# Mutational analysis of a minibinder against V-type ATP synthase subunit I

The target was *Anaerococcus* V-type ATP synthase subunit I, possibly a single domain of it.

Target sequence: MSVEKMYLVNLISDKENLDEFLEDVIKIGDIEPLDAFNQITNRSFNVTASAENVGITEDINQLSGFSREDDGYIEKLQELKDSLDLKDNPRSGEIVDHNRVDELYDNLKVLLDKKAELEEKSRKLETYKKNIDLLKKYDIDIEKIQNLKYFDYRYGVVTEDGRFILKNNYDNIPSLIIHLDEDVDRTSLNALSEIYAIDEATFNLNEKTNQVLENEKENTRRVSLRLDQDYSVKSKDASNQIYDEIMNDADQRSNNINAEYQSRVDNMDKIYSKYKDQVVDKVVDFLVDSDN

Starting binder: HRRRMTAQELYRRILSDDDDAFFSGDDDDDDALIVIKPRSPPGADLFVRALLALAFSSGSRNDDDIVKLFSAALALLLR

Co-folded model of the target and the binder:
């Protein structure tokens, strides 16, 4: 770093032309302004009042600093400089008026707002990538979860306090909760595998049930067709008594079937009501896994 | 400052919120989670009843007995 030779220069202008004068001085560049009033008071001007110099002393004492209301433009310029991380450049170029400063400021604010928006979006995408990487690390298959037929799923977030609250209250929560952090609970992963098994078993049970219902529907249709055929074959004169017997038999079978169904439903409701809390606890224990 | 949420209040909030927080990552300190729950009725009632049948059957119950119980429950839910 070299040291340049510096000269002290006093530049004097009237107040009306000060702006134009300062613009010209700035265009020259390589000038460091010093406060002239501080130079007078801090240096060799020891003017002592005496009878001979009272007038001069009063004139000097009437000197004061001059300032203007900057209307916030100095703050705007400082904000622009700081936002762009610009360095001071003592070699000035073009003089820029307030309209151009306002235009630059407005344009910069738009760009800074857009930059902040993009940075926010980038941060969100990094968090999303982190969560997906955790799913991959523990081999959690999103497609299998999406294909569950008897379970709903929800992705969400929770604070550290919320995580603690949930972990201490799993018995009261009728769901499997899988926390995606660096130490995914192996019990939760085992419970997820059991949910897959229960979902498949429930689906297969429902398919077998539908097959049974369709078979009974077809058998009822076949029996009905046989009854119509027997009615037609046996002649119309005897058919009313046979029809009445068949309808009475059908009514008795229907009543017996309905009674059997009602008894099964009542027993299931009794079992559910009696063991509801125990079954919920057992399912929660099964989903949480006792390996802990 | 608001009081702390109970576990049930927090659970209901997670179920009611959009998935956007998990995928958007608005707060880096938040932990991601997945909630898996049985579907609501009519499928949830049938599922709970089928699970009860599986949970209380001895290892000797066969699938045909479970299918008959499930069919009875399904017929009642459908009328």
């Amino acid at each position: 770093m070299s040291v340049e030779k510096m000269y002290l220069v006093n530049l004097i202008s009237d107040k009306e032309n000060l702006d134009e004068f300062l613009e010209d001085v700035i265009k020259i560049g390589d000038i460091e302004p010093l406060d002239a009033f501080n130079q007078i008071t801090n240096r060799s001007f020891n003017v002592t009042a005496s009878a001979e110099n009272v007038g001069i002393t009063e004139d000097i004492n009437q000197l004061s600093g001059f300032s203007r209301e900057d209307d916030g433009y100095i703050e705007k310029l400082q904000e622009l400089k700081d936002s762009l991380d610009l360095k001071d450049n003592p070699r000035s170029g073009e003089i820029v008026d307030h309209n151009r400063v306002d235009e630059l400021y407005d344009n910069l604010k738009v760009l800074l707002d857009k930059k902040a928006e993009l940075e926010e979006k980038s941060r969100k995408l990094e968090t999303y990538k982190k969560n997906i990487d955790l799913l991959k690390k523990y081999d959690i298959d999103i497609e299998k979860i999406q294909n569950l037929k008897y379970f709903d799923y929800r992705y969400g977030v929770v604070t550290e306090d919320g995580r603690f609250i949930l972990k201490n209250n799993y018995d009261n929560i009728p769901s499997l909760i899988i926390h995606l952090d660096e130490d995914v609970d192996r019990t939760s992963l085992n419970a997820l595998s059991e949910i897959y098994a229960i979902d498949e078993a429930t689906f297969n049970l429902n398919e077998k049930t539908n097959q049974v219902l369709e078979n009974e529907k077809e058998n009822t249709r076949r029996v009905s067709l046989r009854l119509d055929q027997d009615y037609s074959v046996k002649s119309k004169d005897a058919s009313n008594q046979i029809y009445d017997e068949i309808m009475n038999d059908a009514d008795q079978r229907s009543n017996n079937i309905n009674a059997e169904y009602q008894s099964r439903v009542d027993n299931m409701d009794k079992i559910y009501s009696k063991y509801k809390d125990q079954v919920v606890d057992k399912v929660v224990d099964f989903l949480v896994d006792s390996d802990n | 400052h608001r009081r702390r949420m109970t576990a049930q209040e927090l659970y209901r909030r997670i179920l009611s919120d959009d998935d956007d927080a998990f995928f958007s990552g608005d707060d880096d300190d938040d932990d991601a989670l997945i909630v898996i729950k049985p579907r609501s009725p009519p499928g949830a009632d049938l599922f709970v009843r089928a699970l009860l049948a599986l949970a209380f059957s001895s290892g000797s119950r066969n699938d045909d007995d479970i299918v008959k119980l499930f069919s009875a429950a399904l017929a009642l839910l459908l009328r």

All structures and outcomes were computed, and none was confirmed by experiment.

## 1. Binder positions 67 and 68

Introducing p.Val67Ala and p.Lys68Arg gave no appreciable shift in predicted binding relative to the starting design, which remained the current lead. Neither third-helix position held a steady target contact before or after, although the pose moved.

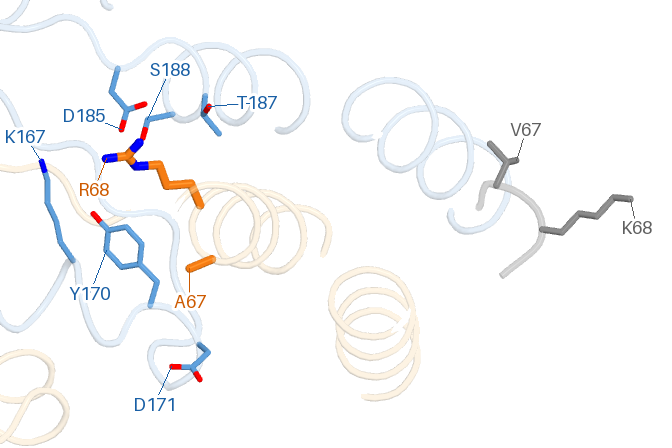
p.Val67Ala and p.Lys68Arg near target Tyr170 and Asp185, with the old binder overlaid on the new pose (old side chains gray, new orange, target blue). Throughout, dashed lines are the polar contacts of just the one model drawn; the text goes by what most predictions agree on, which may be fewer bonds.

## 2. Binder positions 30 and 35

It seemed that p.Asp30Asn with p.Val35Gln left predicted affinity lower. Loop residue Asp30 had rested against target Val157, while Val35, in the binder's strand, had shared a backbone hydrogen bond with target Arg154. Glutamine favors strands less than valine, but no reliable pose emerged to test that explanation.

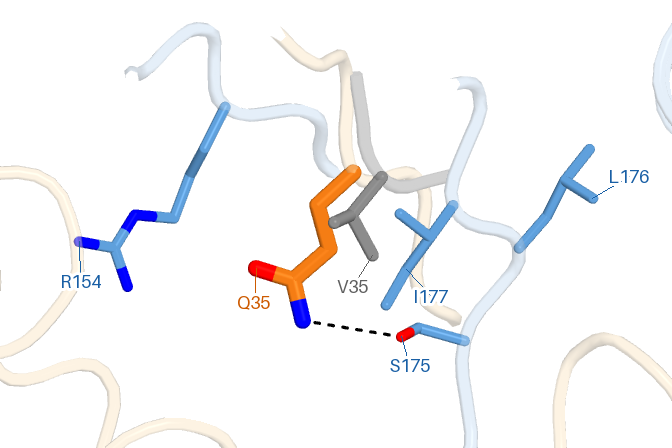
p.Val35Gln beside target Arg154, Ser175 and Ile177.

## 3. Binder positions 10, 49 and 72

The combination of p.Leu10Met, p.Arg49Lys and p.Ala72Val appeared to hurt predicted binding. First-helix Leu10 had lain against target Val158, Gly162 and Leu166; second-helix Arg49 had touched target Met268 and formed a salt bridge with Asp269; third-helix Ala72 had no stable contact. With the new pose uncertain, no single mutation could be blamed.

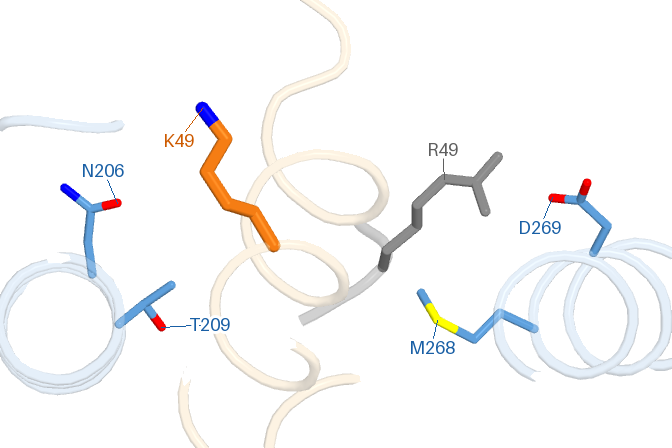
p.Arg49Lys near target Met268 and Asp269, overlaid on the earlier pose.

## 4. Binder positions 21, 28 and 56

Introducing p.Ala21Asp, p.Asp28Asn and p.Phe56Tyr produced little change in modelled binding, and the current lead stood. The two loop positions at most grazed the target. As the pose shifted, second-helix residue 56 exchanged target Ile271 and Tyr275 for Thr187, and binder Arg49 lost its salt bridge, suggesting that this helix had no strongly preferred seat.

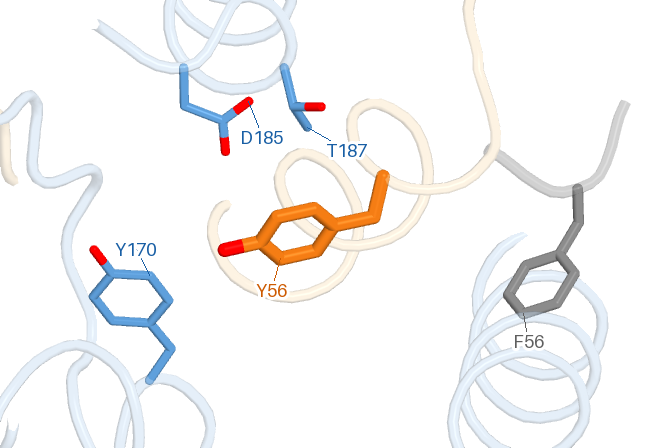
p.Phe56Tyr near target Tyr170 and Thr187, with the old binder overlaid on the new pose.

## 5. Binder positions 31 and 35

Predicted affinity seemed lower with p.Asp31Tyr and p.Val35Ala, and no pose could be trusted. Strand residue Asp31 had bonded to the backbone of target Val158 and paired with Arg163, though near the like-charged Asp181. This second setback involving binder Val35 hinted that the strand benefited from its β-branched side chain.

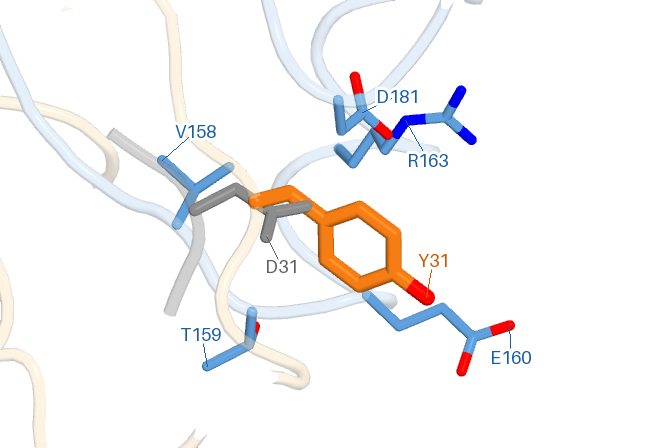
p.Asp31Tyr among target Glu160, Arg163 and Asp181.

## 6. Binder positions 8, 22 and 30

Together, p.Gln8His, p.Phe22Arg and p.Asp30Met appeared not to matter for predicted binding and were not retained. First-helix residue 8 lost its hydrogen bond to the backbone of target Asn172. In the loop, Phe22 had covered target Asn131, Tyr155, Gly156 and Leu180, whereas arginine only brushed Val157. Binder Met30 spread across target Val157, Val158 and Thr159, perhaps compensating.

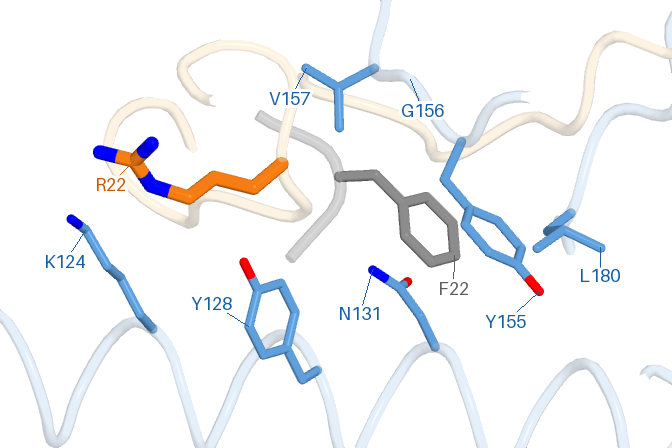
p.Phe22Arg near target Asn131, Tyr155 and Val157.

## 7. Binder positions 8, 28 and 36

Introducing p.Gln8Arg, p.Asp28Asn and p.Ile36Thr brought a large decline in predicted binding, with no dependable pose. Strand residue Ile36 had nestled against target Phe151, Leu176 and Ile195, a hydrophobic patch poorly suited to threonine's hydroxyl. It was the likeliest cause, since Asn28 and another substitution at binder position 8 had been tolerated.

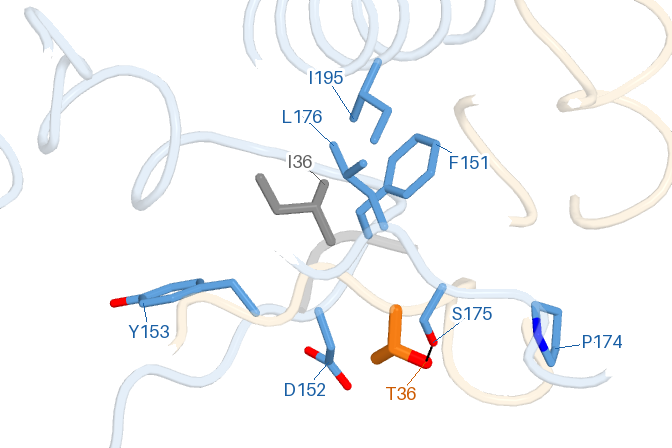
p.Ile36Thr among target Phe151, Leu176 and Ile195.

## 8. Binder positions 39, 47 and 51

It seemed that p.Arg39Gln, p.Phe47Leu and p.Leu51Ile left expected affinity about where it was, so the current lead was kept. Loop residue 39 traded its salt bridge with target Asp152 for a hydrogen bond and kept some backbone bonds, suggesting that charge was dispensable. In the second helix, residue 47 withdrew from target Phe151 and Ile198, while residue 51 still met Ile198.

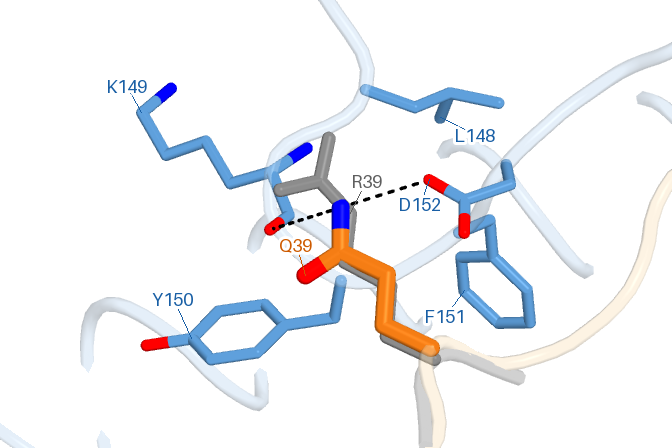
p.Arg39Gln beside target Lys149, Tyr150 and Asp152.

## 9. Binder positions 34, 37 and 52

The set p.Ile34Lys, p.Lys37Met and p.Leu52Phe appeared to hurt predicted binding severely. In the strand, Ile34 had contacted target Tyr155 and Leu180, and Lys37 had touched target Ser175 and bonded to Asp152's backbone. Second-helix Leu52 had met target Tyr272. Placing lysine's charge in hydrophobic surroundings was plausibly costly, though no credible pose was available.

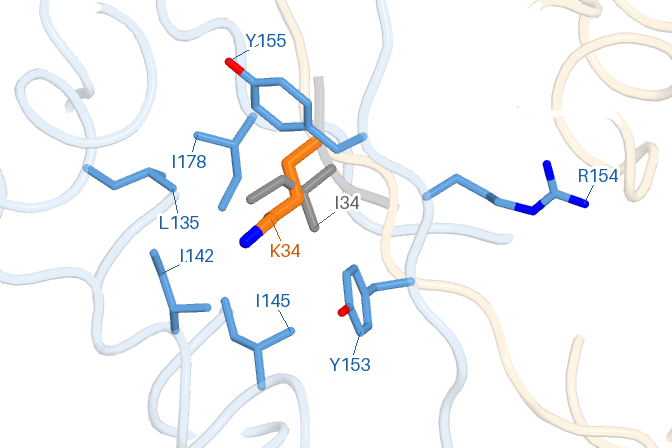
p.Ile34Lys near target Ile145, Tyr155 and Ile178.

## 10. Binder positions 34 and 70

Introducing p.Ile34Leu and p.Phe70Arg weakened modelled binding and left the pose unresolved. Leucine preserved the hydrophobicity facing target Tyr155 and Leu180 but lacked β-branching, so shape may have mattered. Alternatively, replacing third-helix Phe70, which had no steady target contact, may have disturbed the binder's fold.

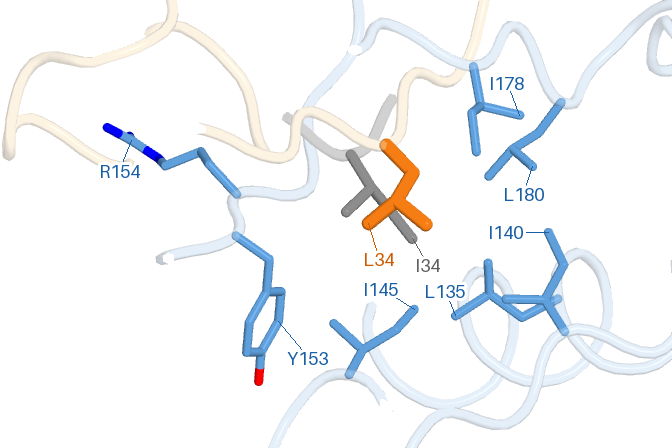
p.Ile34Leu near target Ile140, Ile178 and Leu180.

## 11. Binder positions 10 and 22

Expected affinity seemed to fall with p.Leu10Tyr and p.Phe22Tyr, again without a reliable pose. Binder position 22 had accepted arginine, so suspicion fell on Leu10. Its niche against target Val158, Gly162 and Leu166 may have fitted leucine better than either tyrosine or the longer methionine.

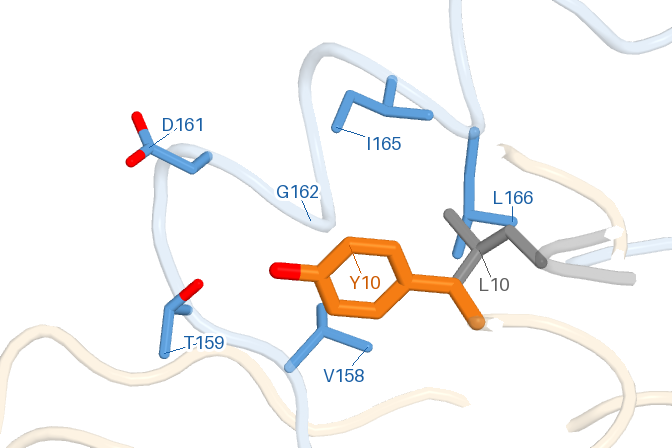
p.Leu10Tyr near target Val158, Gly162 and Leu166.

## 12. Binder positions 56 and 68

The pair p.Phe56Trp and p.Lys68Glu appeared neutral for predicted binding and was set aside. Tryptophan lost phenylalanine's contacts with target Ile271 and Tyr275, and binder residue 68 remained unengaged despite its reversed charge. The aromatic packing at position 56 thus seemed expendable.

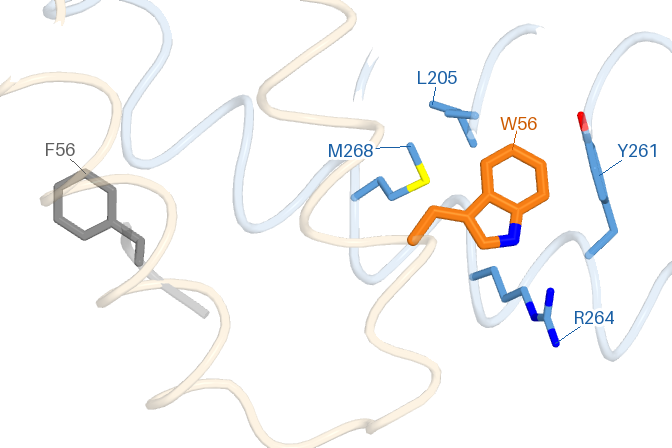
p.Phe56Trp near target Tyr261 and Met268, with the old binder overlaid on the new pose.

## 13. Binder positions 33 and 69

Introducing p.Leu33Phe and p.Leu69Ala reduced predicted binding. Strand residue Leu33 had bonded to the backbone of target Gly156 and fitted against Val158, Ile177 and His179, where a rigid ring might crowd the pairing. The pose was uncertain, however, and shortening third-helix Leu69, which lacked stable target contacts, could have loosened the binder itself.

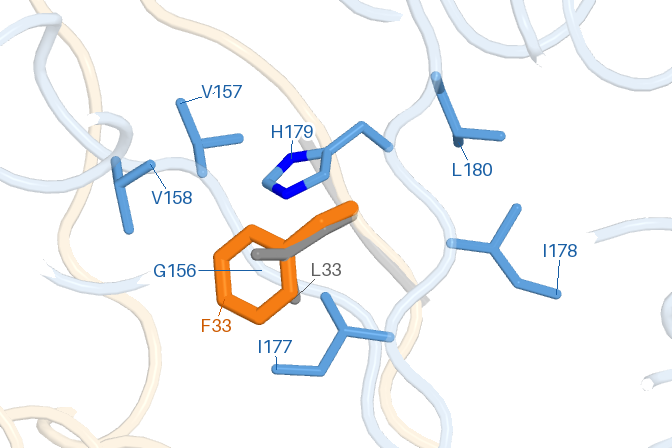
p.Leu33Phe among target Val158, Ile177 and His179.

## 14. Binder positions 31 and 45

It seemed that p.Asp31Tyr with p.Asp45Arg left predicted affinity higher, and this design became the current lead. In a shifted pose, binder Tyr31 kept the backbone bond to target Val158 and lay against Glu160, Arg163 and Asp181. Relief of repulsion from Asp181 may have outweighed the lost salt bridge. Second-helix residue 45 made no steady contact in either form. Tyr31's presence here cast further suspicion on p.Val35Ala in design 5.

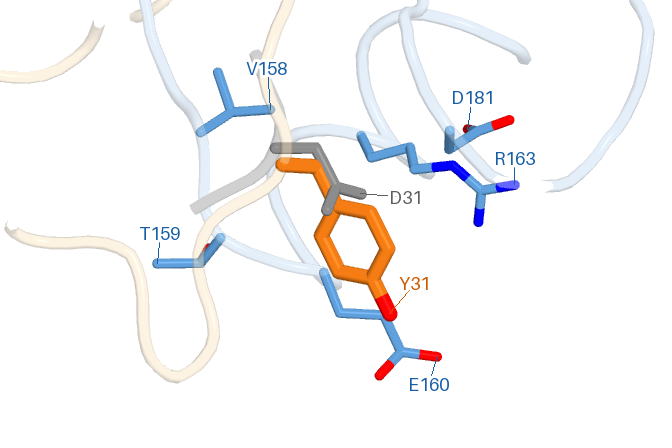
p.Asp31Tyr beside target Glu160, Arg163 and Asp181.

## 15. Binder positions 47, 54 and 72

Adding p.Phe47Leu, p.Leu54Ala and p.Ala72Ser appeared to help predicted binding, and all three were carried forward. In the current lead's shifted pose, Phe47 had met target Phe151, Ser175, Leu176 and Ile195; leucine kept all but Leu176. Alanine at binder position 54 preserved contact with target Asn190 and Ala191. Binder residue 72, previously just skimming the target, gained a hydrogen bond to the backbone of target Ser175, a plausible but unisolated contributor.

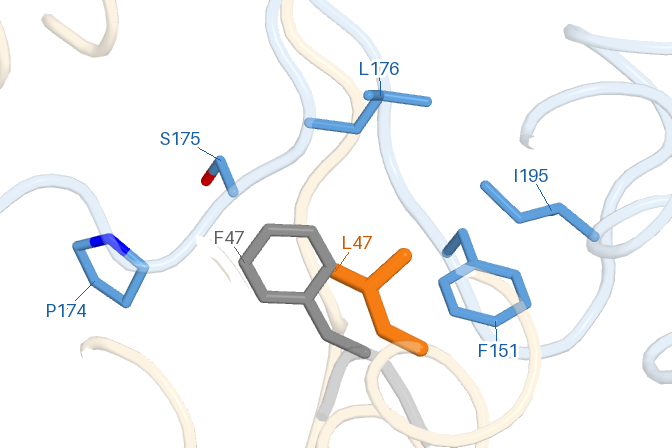
p.Phe47Leu near target Phe151, Ser175 and Ile195.

## 16. Binder positions 20 and 24

Introducing p.Asp20Glu and p.Ser24Leu improved predicted binding, and this design replaced the current lead. Loop residue 20, previously unengaged, hydrogen-bonded through its backbone to target Arg154. Residue 24 had only grazed target Val157; leucine paired with that backbone and added nonpolar contact with Val158. The loop may thereby have become better anchored, while binder Tyr11 switched its hydrogen bond from target Ser175 to Asn169.

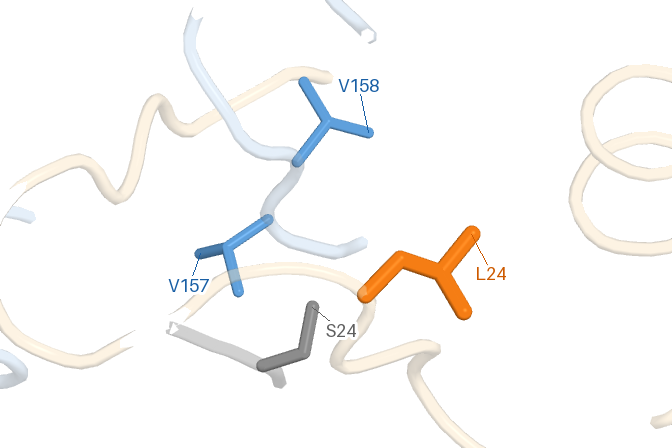
p.Ser24Leu beside target Val157 and Val158.

## 17. Binder positions 21, 71 and 76

It seemed that p.Ala21Leu, p.Ser71Asp and p.Leu76Glu left predicted affinity lower, so they were discarded. Loop residue 21 added target Tyr128 to its contact with Tyr155. In the third helix, however, residue 71 lost target Tyr170 and Asp171, and residue 76 lost Pro174. Repulsion from Asp171 and the loss of a hydrophobic partner for proline were plausible reasons.

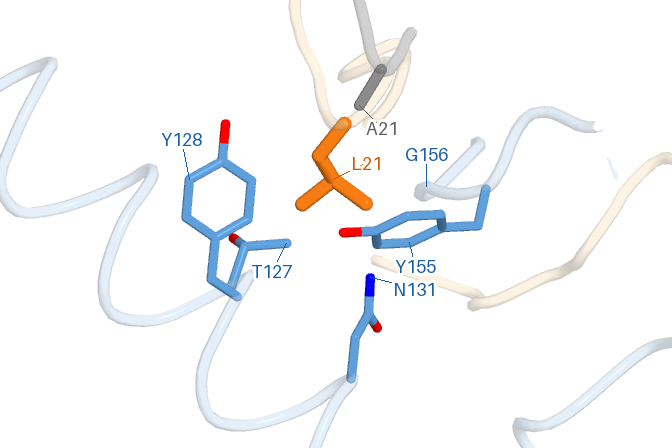
p.Ala21Leu near target Tyr128 and Tyr155, with the old binder overlaid on the new pose.

## Conclusions

Design 16 was the best overall, with a confidently modelled interface and predicted binding far better than at the start. It carried p.Asp20Glu, p.Ser24Leu, p.Asp31Tyr, p.Asp45Arg, p.Phe47Leu, p.Leu54Ala and p.Ala72Ser.

Final binder: HRRRMTAQELYRRILSDDDEAFFLGDDDDDYALIVIKPRSPPGARLLVRALLAAAFSSGSRNDDDIVKLFSSALALLLR

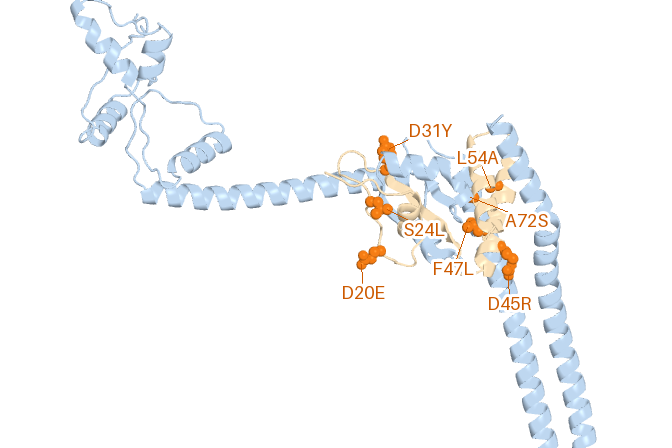
The final complex, with the target pale blue, the binder pale orange and mutated side chains as orange spheres.

Although no mutation was tested alone, the predictions favored a binder strand, residues 31–37, paired with the target backbone along Asp152–Val158 and Leu176–Leu180. They favored aliphatic side chains at Leu33, Ile34, Val35 and Ile36, β-branched at the last three, and an uncharged tyrosine at position 31 near target Asp181.

Around this strand, they favored Leu10 against target Leu166, Leu24 against target Val158, and a hydrogen-bonding residue at 39 beside target Asp152. Leucine sufficed at binder position 47 and alanine at 54, while Ser72 supplied a hydrogen bond. Binder Arg45 formed a salt bridge with target Asp269 in the final model.

The predictions argued against polar or charged replacements at binder positions 34–36, aromatic rings at 10 and 33, and acidic residues at 71 and 76, facing target Asp171 and Pro174.